Changing a nanobody's loops against an LCCL domain protein

The target is an LCCL domain-containing protein from Spirochaetia, and the sequence used here may be just one domain of it. The binding site spans a helix, short stretches of strand and the loops around them.

Target: MRIKWILPILSVVALAACGPKPIDVQCTDSVQKIKTMTEGKNEFAVKCPAGCGQGSIWGTDIYTTDSSICKAALHAGVIKQDGGKVSVELLPGQDSYEGSERNGVTTSSWPSYGSSFKVK

Starting nanobody: QVQLVESGGGSVQAGGSLRLSCAASGNTDSIFFTGWFRQAPGKEREGVAALDWLVRYTYYADSVKGRFTVSLDNAKNTVYLQMNSLKPEDTALYYCAAGTNNGSPGRLTTGAYDYWGQGTQVTVSA

This is the structural model for those sequences.
């Protein structure tokens, strides 16, 4: 009888690299509402609760910074009704914002606004 | 209400540098952008530089691009204007202003601003 050497399978516990903690937001919170929590960054993450679909939003793909973040994320298709993590990128204002209907969410058009965001 | 206090003005020879400061107090959470304006004798007040507090973008008049830099120390609610390569035509009373309506279009137009400081004199001699 040959004794086979059984190497123990070392379970690699993947140490989660500490990324920035997402900002916990409510369904209607805008970037402007949470501006003191972004630490001056133009890119950050938020955590959207389930069931967001309320609030006002203006634009398509690029939204005004007073738009609801989580409703914009539903419109863009970044999250579904179960919520989730949303990456936000801040952008300068635009001279106009085109409203549309996507993913069951309707947004409004708006003329000039001072700052914008997109989600991914 | 927002209060703005400028400092750092003075006299300097052409080619020199100055740093202006604008300390904001009161309801500073209402501030969306700050601007620096200047007024020379016999001229209209004109926009020089501005900074969005939320998105951290900066704006400059063509006459100062590459020479002036605006920045924000958010912890101190203080905006700076670094002025390099100063020219006699930069001589003016410099004002800090704060805008509280993010829907306002122009960052270098006086009509966008709700609060104004008293101004600080900058004099550039040949």
């Amino acid at each position: 009888m040959r004794i086979k050497w059984i190497l123990p399978i070392l379970s690699v516990v993947a140490l989660a690299a500490c990324g920035p903690k997402p900002i916990d937001v409510q369904c209607t919170d805008s970037v402007q509402k949470i501006k003191t929590m972004t630490e001056g960054k133009n890119e950050f993450a938020v955590k959207c609760p389930a069931g967001c679909g309320q609030g006002s939003i203006w634009g398509t793909d690029i939204y005004t910074t007073d738009s609801s973040i989580c409703k914009a994320a539903l419109h863009a298709g970044v999250i579904k009704q179960d919520g989730g993590k949303v990456s936000v990128e801040l952008l300068p204002g635009q001279d106009s914002y085109e409203g549309s209907e996507r993913n069951g969410v309707t947004t409004s058009s708006w003329p000039s606004y001072g700052s914008s965001f997109k989600v991914k | 209400q927002v209060q703005l206090v400028e400092s750092g003005g003075g006299s300097v020879q052409a080619g020199g540098s100055l740093r202006l400061s604008c300390a904001a107090s009161g309801n500073t959470d209402s501030i969306f952008f700050t601007g620096w304006f200047r007024q020379a004798p016999g001229k209209e007040r004109e926009g020089v530089a501005a900074l969005d507090w939320l998105v951290r973008y900066t704006y400059y008049a063509d006459s100062v691009k590459g020479r002036f830099t605006v920045s924000l120390d958010n912890a101190k609610n203080t905006v700076y204007l670094q002025m390099n390569s100063l020219k006699p035509e930069d001589t003016a009373l410099y004002y800090c202003a704060a805008g509280t309506n993010n829907g306002s279009p122009g960052r270098l137009t006086t009509g966008a601003y709700d609060y104004w400081g008293q101004g600080t004199q900058v004099t550039v001699s040949a």

All structures here are modeled, and every effect on binding is an estimate that no experiment has tested. Residues are numbered sequentially along each chain, without an antibody numbering scheme. Each trial is made on the running best, initially the starting nanobody, and compared with it.

What does V55I do in CDR2, where the binder's valine rests against target L90 and S115 and hydrogen-bonds through its backbone to target N42?

Result: It is predicted to strengthen binding and becomes the running best. Isoleucine loses the hydrogen bond but keeps the packing and also reaches target P92. Its extra carbon probably fills spare room on this largely nonpolar patch.

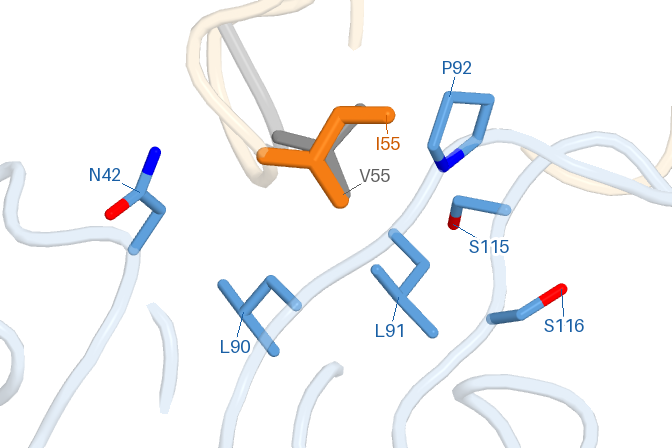
V55I near target N42, L90, P92 and S115, with the old side chain gray, the new one orange and target residues blue. Here and below, any dashes link polar atoms that lie close in one sampled model; the text counts only contacts that most of the models share.

How does Y57E fare, replacing a CDR2 tyrosine that lies against target P92?

Result: The calculation strongly disfavors it and finds no reliable bound arrangement. Aromatic rings pack well on proline, and a charged glutamate is probably a poor stand-in.

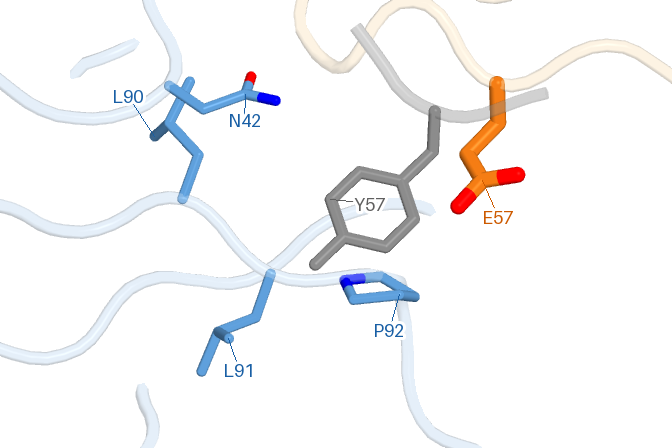
Y57E beside target L90, L91 and P92.

What about Y57V, which trades the same ring on target P92 for a small hydrophobic side chain?

Result: Binding is predicted to weaken greatly, again with no dependable placement. Hydrophobic character alone seems insufficient here.

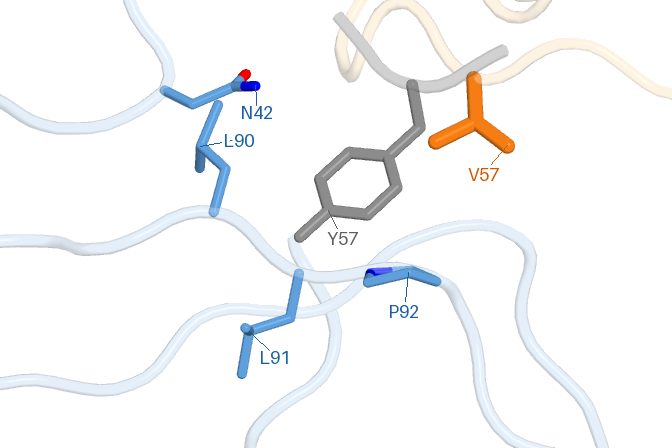
Y57V beside target L90, L91 and P92.

What happens with D29W in CDR1, where the aspartate's backbone hydrogen-bonds to target K35?

Result: It is predicted to be tolerated, with no real gain, so the aspartate stays. Tryptophan makes the same backbone bond, which may be why the side chain matters little.

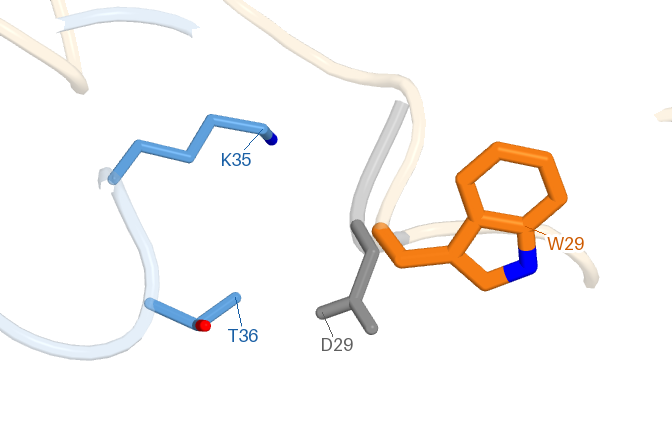
D29W near target K35 and T36.

How does F32Y/R56G perform, given that binder F32 leans on target Q32 and K35, and binder R56 on target G40?

Result: The pair is predicted to be very damaging, and the complex is too uncertain to read contacts from. The added hydroxyl may fit poorly, or glycine may loosen CDR2, but the two effects cannot be separated.

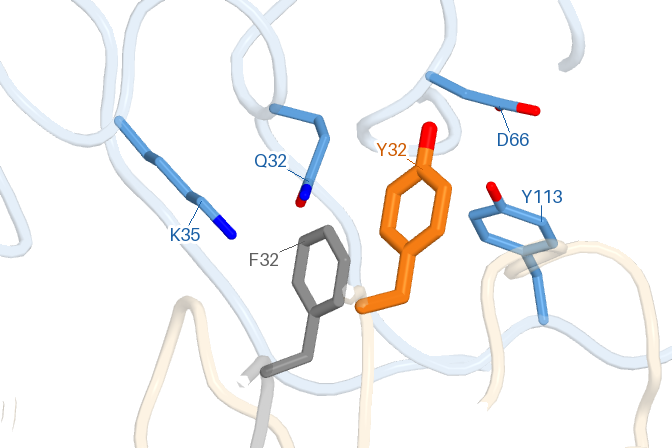
F32Y with target Q32, K35, D66 and Y113.

What follows from D29Y/L54W, when binder D29 has its backbone bond to target K35 and binder L54 nestles among target V31, K35 and T65?

Result: This combination is heavily disfavored by the calculation, which cannot place the binder with confidence. Tryptophan may be too large for the leucine's niche, although neither substitution is tried alone.

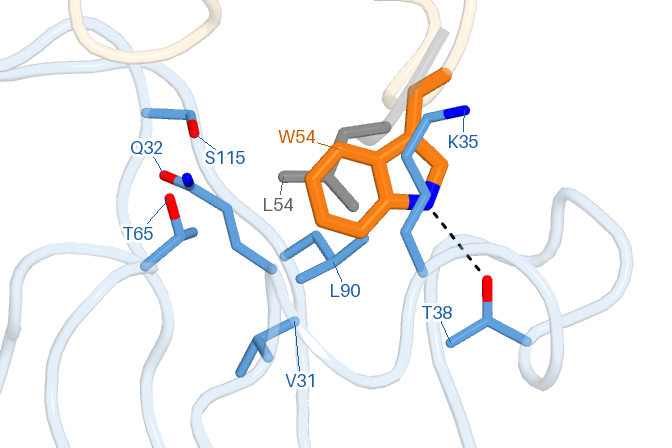
L54W among target V31, Q32, K35, T65 and L90.

What does Y57H do, putting a smaller, more polar ring where the binder's tyrosine meets target P92?

Result: It is predicted to weaken binding sharply and yields no trustworthy complex. Taken with glutamate and valine, this suggests that the position depends on tyrosine's broad aromatic face.

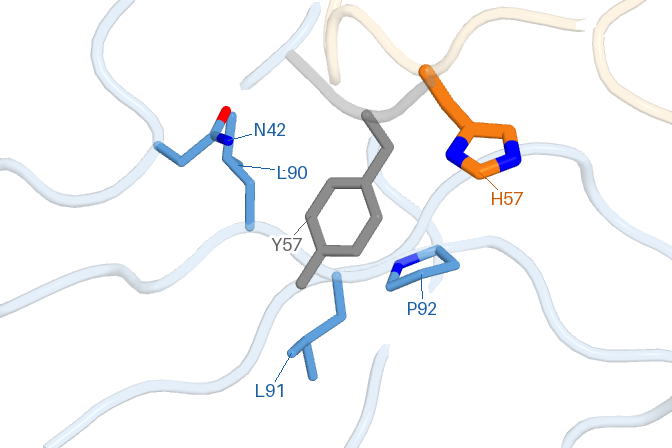
Y57H beside target L90, L91 and P92.

How does I55L compare, swapping the isoleucine that touches target L90, P92 and S115 for its isomer?

Result: Even this small change is predicted to be severely damaging, leaving the binding geometry unresolved. Valine and isoleucine both branch at the carbon next to the backbone, while leucine branches farther out, so shape probably matters as much as hydrophobicity.

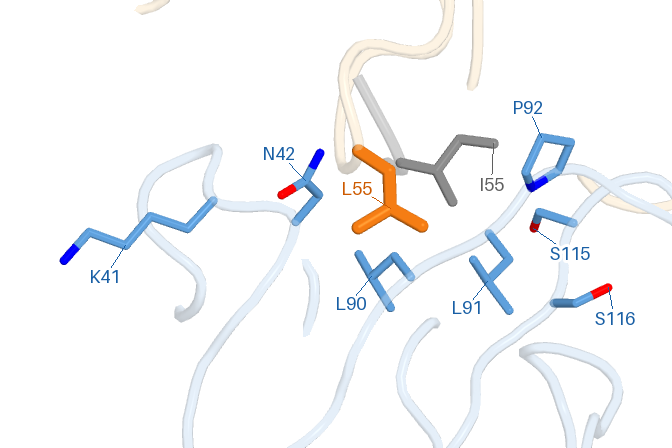
I55L laid onto the earlier design's pose, near target L90, P92 and S115.

What is the effect of N102D in CDR3, where asparagine hydrogen-bonds to target Q32, T65 and S115 and pairs its backbone with that of target G114?

Result: The calculation disfavors it, and the running best still carries only V55I. Aspartate keeps the bonds to target T65 and S115 but merely touches Q32, and the backbone pairing passes to binder G103. Unlike asparagine, its side chain is charged and cannot donate a hydrogen bond, which may be costly among these neutral partners.

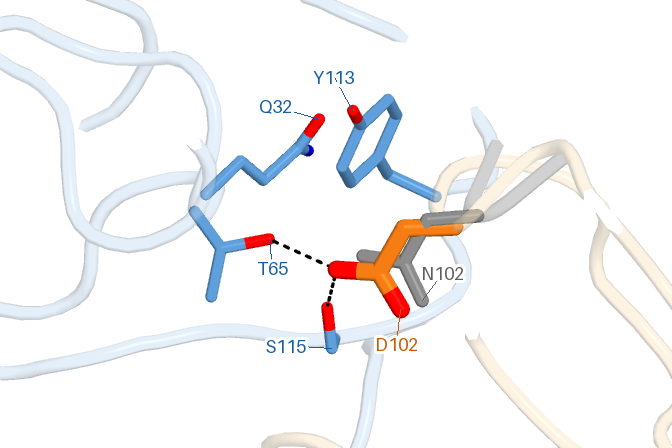
N102D among target Q32, T65, Y113 and S115.

How does R56H/S104F fare, with binder R56 lying against target G40 and binder S104 just grazing target G114?

Result: The pair is predicted to be advantageous, and both substitutions are carried forward. Histidine hydrogen-bonds to the backbone of target G40 and packs against G40 and K41, while binder L54 gains contact with target Q32. Phenylalanine only brushes target S112, Y113 and G114. The contacts suggest a closer fit around the histidine, but no trial isolates either substitution.

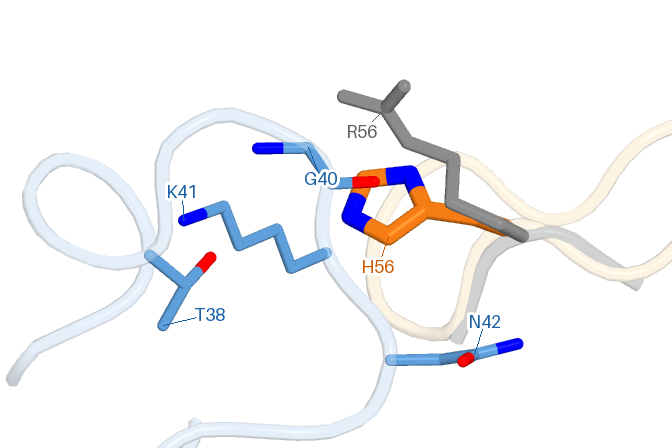
R56H near target T38, G40, K41 and N42.

What about D52E/P105A, where binder D52 sits at the fringe of target G114 and S115, and binder P105 rests on target G93?

Result: Predicted binding is essentially unchanged, and the pair is not kept. Neither new residue holds a consistent contact. Binder F104 gains packing on target G93 and Q94, and binder I55 a backbone bond to target N42. Meanwhile binder N102 loses its bond to target Q32, and binder R107 its packing on target G114. These shifts may simply cancel.

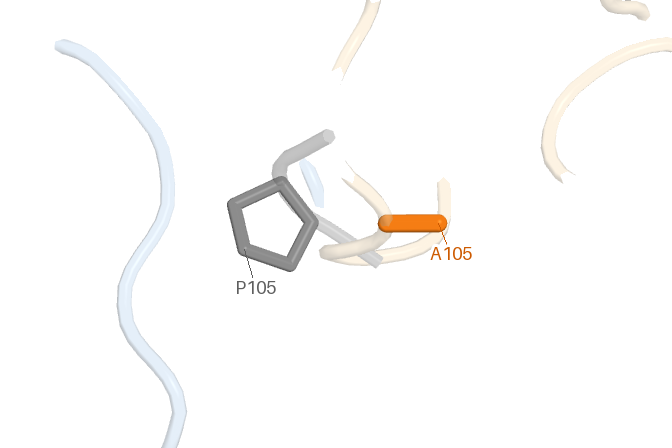
P105A, with the old binder laid onto the new pose and no target residue close enough to draw.

What does G103M do at a CDR3 glycine that only skims target S112, Y113 and G114?

Result: It is favored by the calculation and joins the running best. Methionine lies against target W110 and Y113. Its flexible, sulfur-containing side chain suits aromatic rings and probably covers surface that glycine cannot reach.

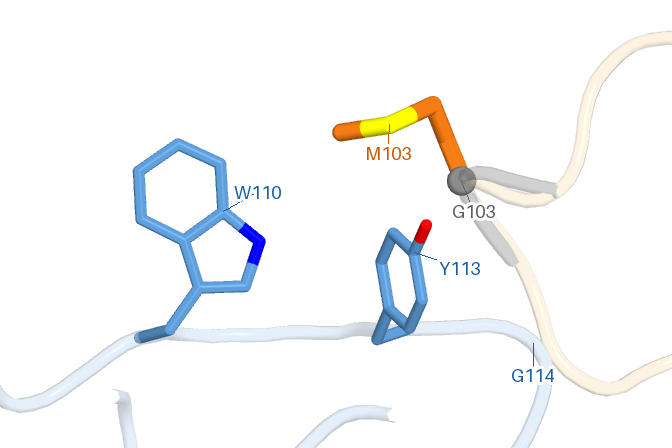
G103M beside target W110, Y113 and G114.

How does D29W behave in this updated design, where the aspartate's backbone still bonds to target K35?

Result: Once more it is predicted to be neutral and is not adopted. The backbone bond persists, and the large ring finds no steady partner.

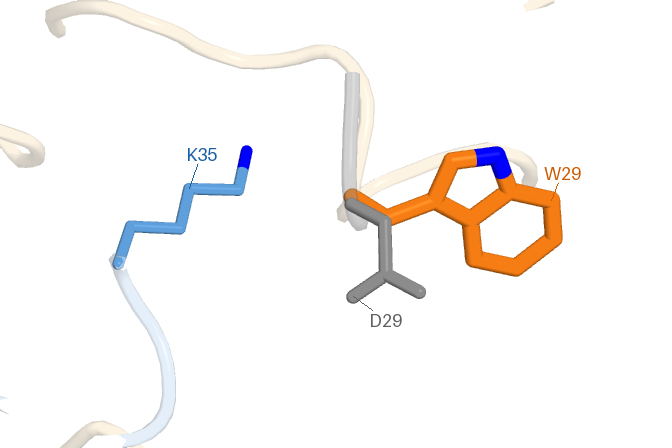
D29W near target K35.

What happens with F32L, which removes the CDR1 ring resting on target Q32?

Result: Binding is predicted to weaken, so phenylalanine stays. Leucine loses that contact and scarcely reaches target K35. Binder Y57 also loses target L91, binder P105 shifts from target G93 to S112, and binder I31 gains a backbone bond to target K35. Leucine may lack the reach and flat face needed against the helix.

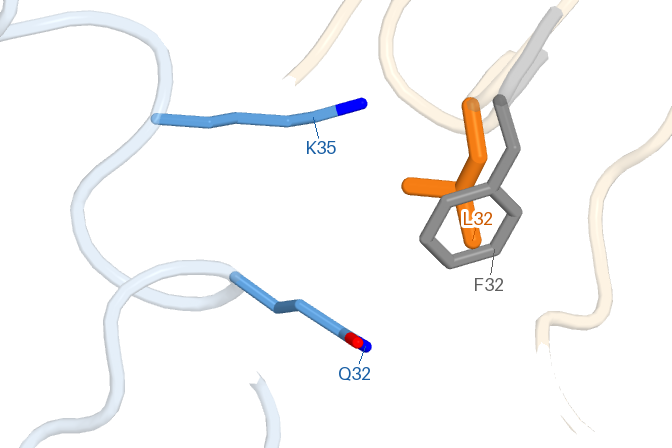
F32L near target Q32 and K35.

How does I31L/I55R perform, when binder I31 has only marginal contact with target K35 and binder I55 sits against target L90, P92 and S115?

Result: The calculation strongly disfavors the pair and gives no reliable complex. A long, charged arginine on a patch so sensitive to shape is the likelier cause, though I31L may contribute.

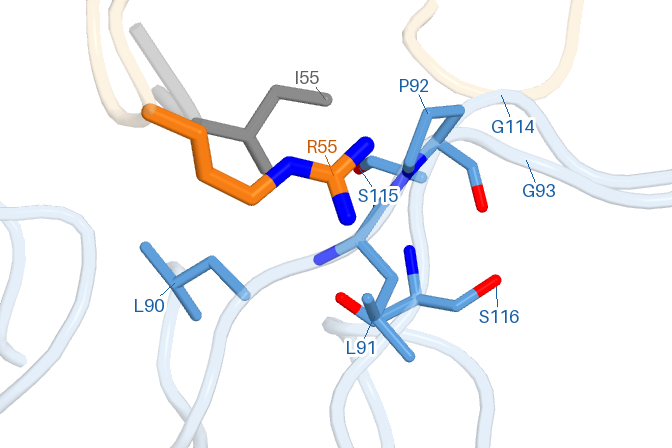
I55R laid onto the earlier design's pose, near target L90, P92 and S115.

What comes of N102D/F104M, where binder N102 now packs against target Y113 and G114 and hydrogen-bonds to S115 and the G114 backbone, while binder F104 lightly touches target S112, Y113 and G114?

Result: It is predicted to weaken binding greatly and is not kept. Aspartate retains those contacts and adds bonds to target Q32 and T65, while methionine only grazes target G114. Binder Y57 loses target L91, and binder P105 loses target G93. The contacts do not readily explain so large a drop. Burying a charge could account for both N102D outcomes, but the share due to F104M is unknown.

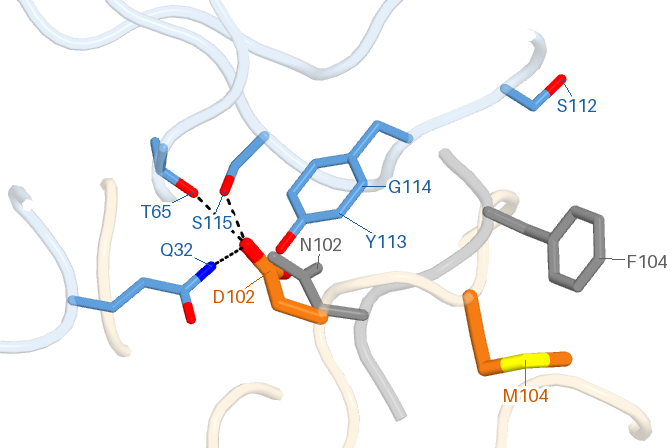
N102D/F104M with target Q32, T65, S112, Y113, G114 and S115.

The best design overall is V55I/R56H/G103M/S104F. The calculation favors it far above the starting nanobody and models its interface with confidence.

Final nanobody: QVQLVESGGGSVQAGGSLRLSCAASGNTDSIFFTGWFRQAPGKEREGVAALDWLIHYTYYADSVKGRFTVSLDNAKNTVYLQMNSLKPEDTALYYCAAGTNNMFPGRLTTGAYDYWGQGTQVTVSA

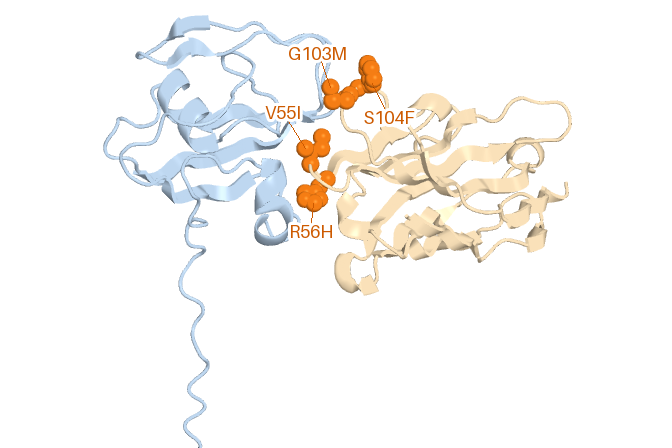
The whole final complex, with the target pale blue, the binder pale orange and side chains that differ from the start shown as orange spheres.

Against this target, the predictions favor a closely fitted CDR2. That means leucine at binder position 54 against the target helix and T65, isoleucine at 55 on target L90, P92 and S115, and tyrosine at 57 over target L91 and P92. Histidine at 56, bonded to the backbone of target G40, is favored together with phenylalanine at 104.

In CDR3, they favor a neutral asparagine at 102 to bond with target G114 and S115, and methionine at 103 to cover target W110 and Y113. In CDR1, they prefer phenylalanine at 32 against target Q32, while binder position 29 makes its contact through the backbone and accepts aspartate or tryptophan.

The binder changes that the predictions warn against are smaller residues at 32 or 57, altered branching at 55 and a negative charge at 102. Extra bulk at 54, arginine at 55 and the F32Y/R56G pair also look risky, though that evidence comes only from combined substitutions.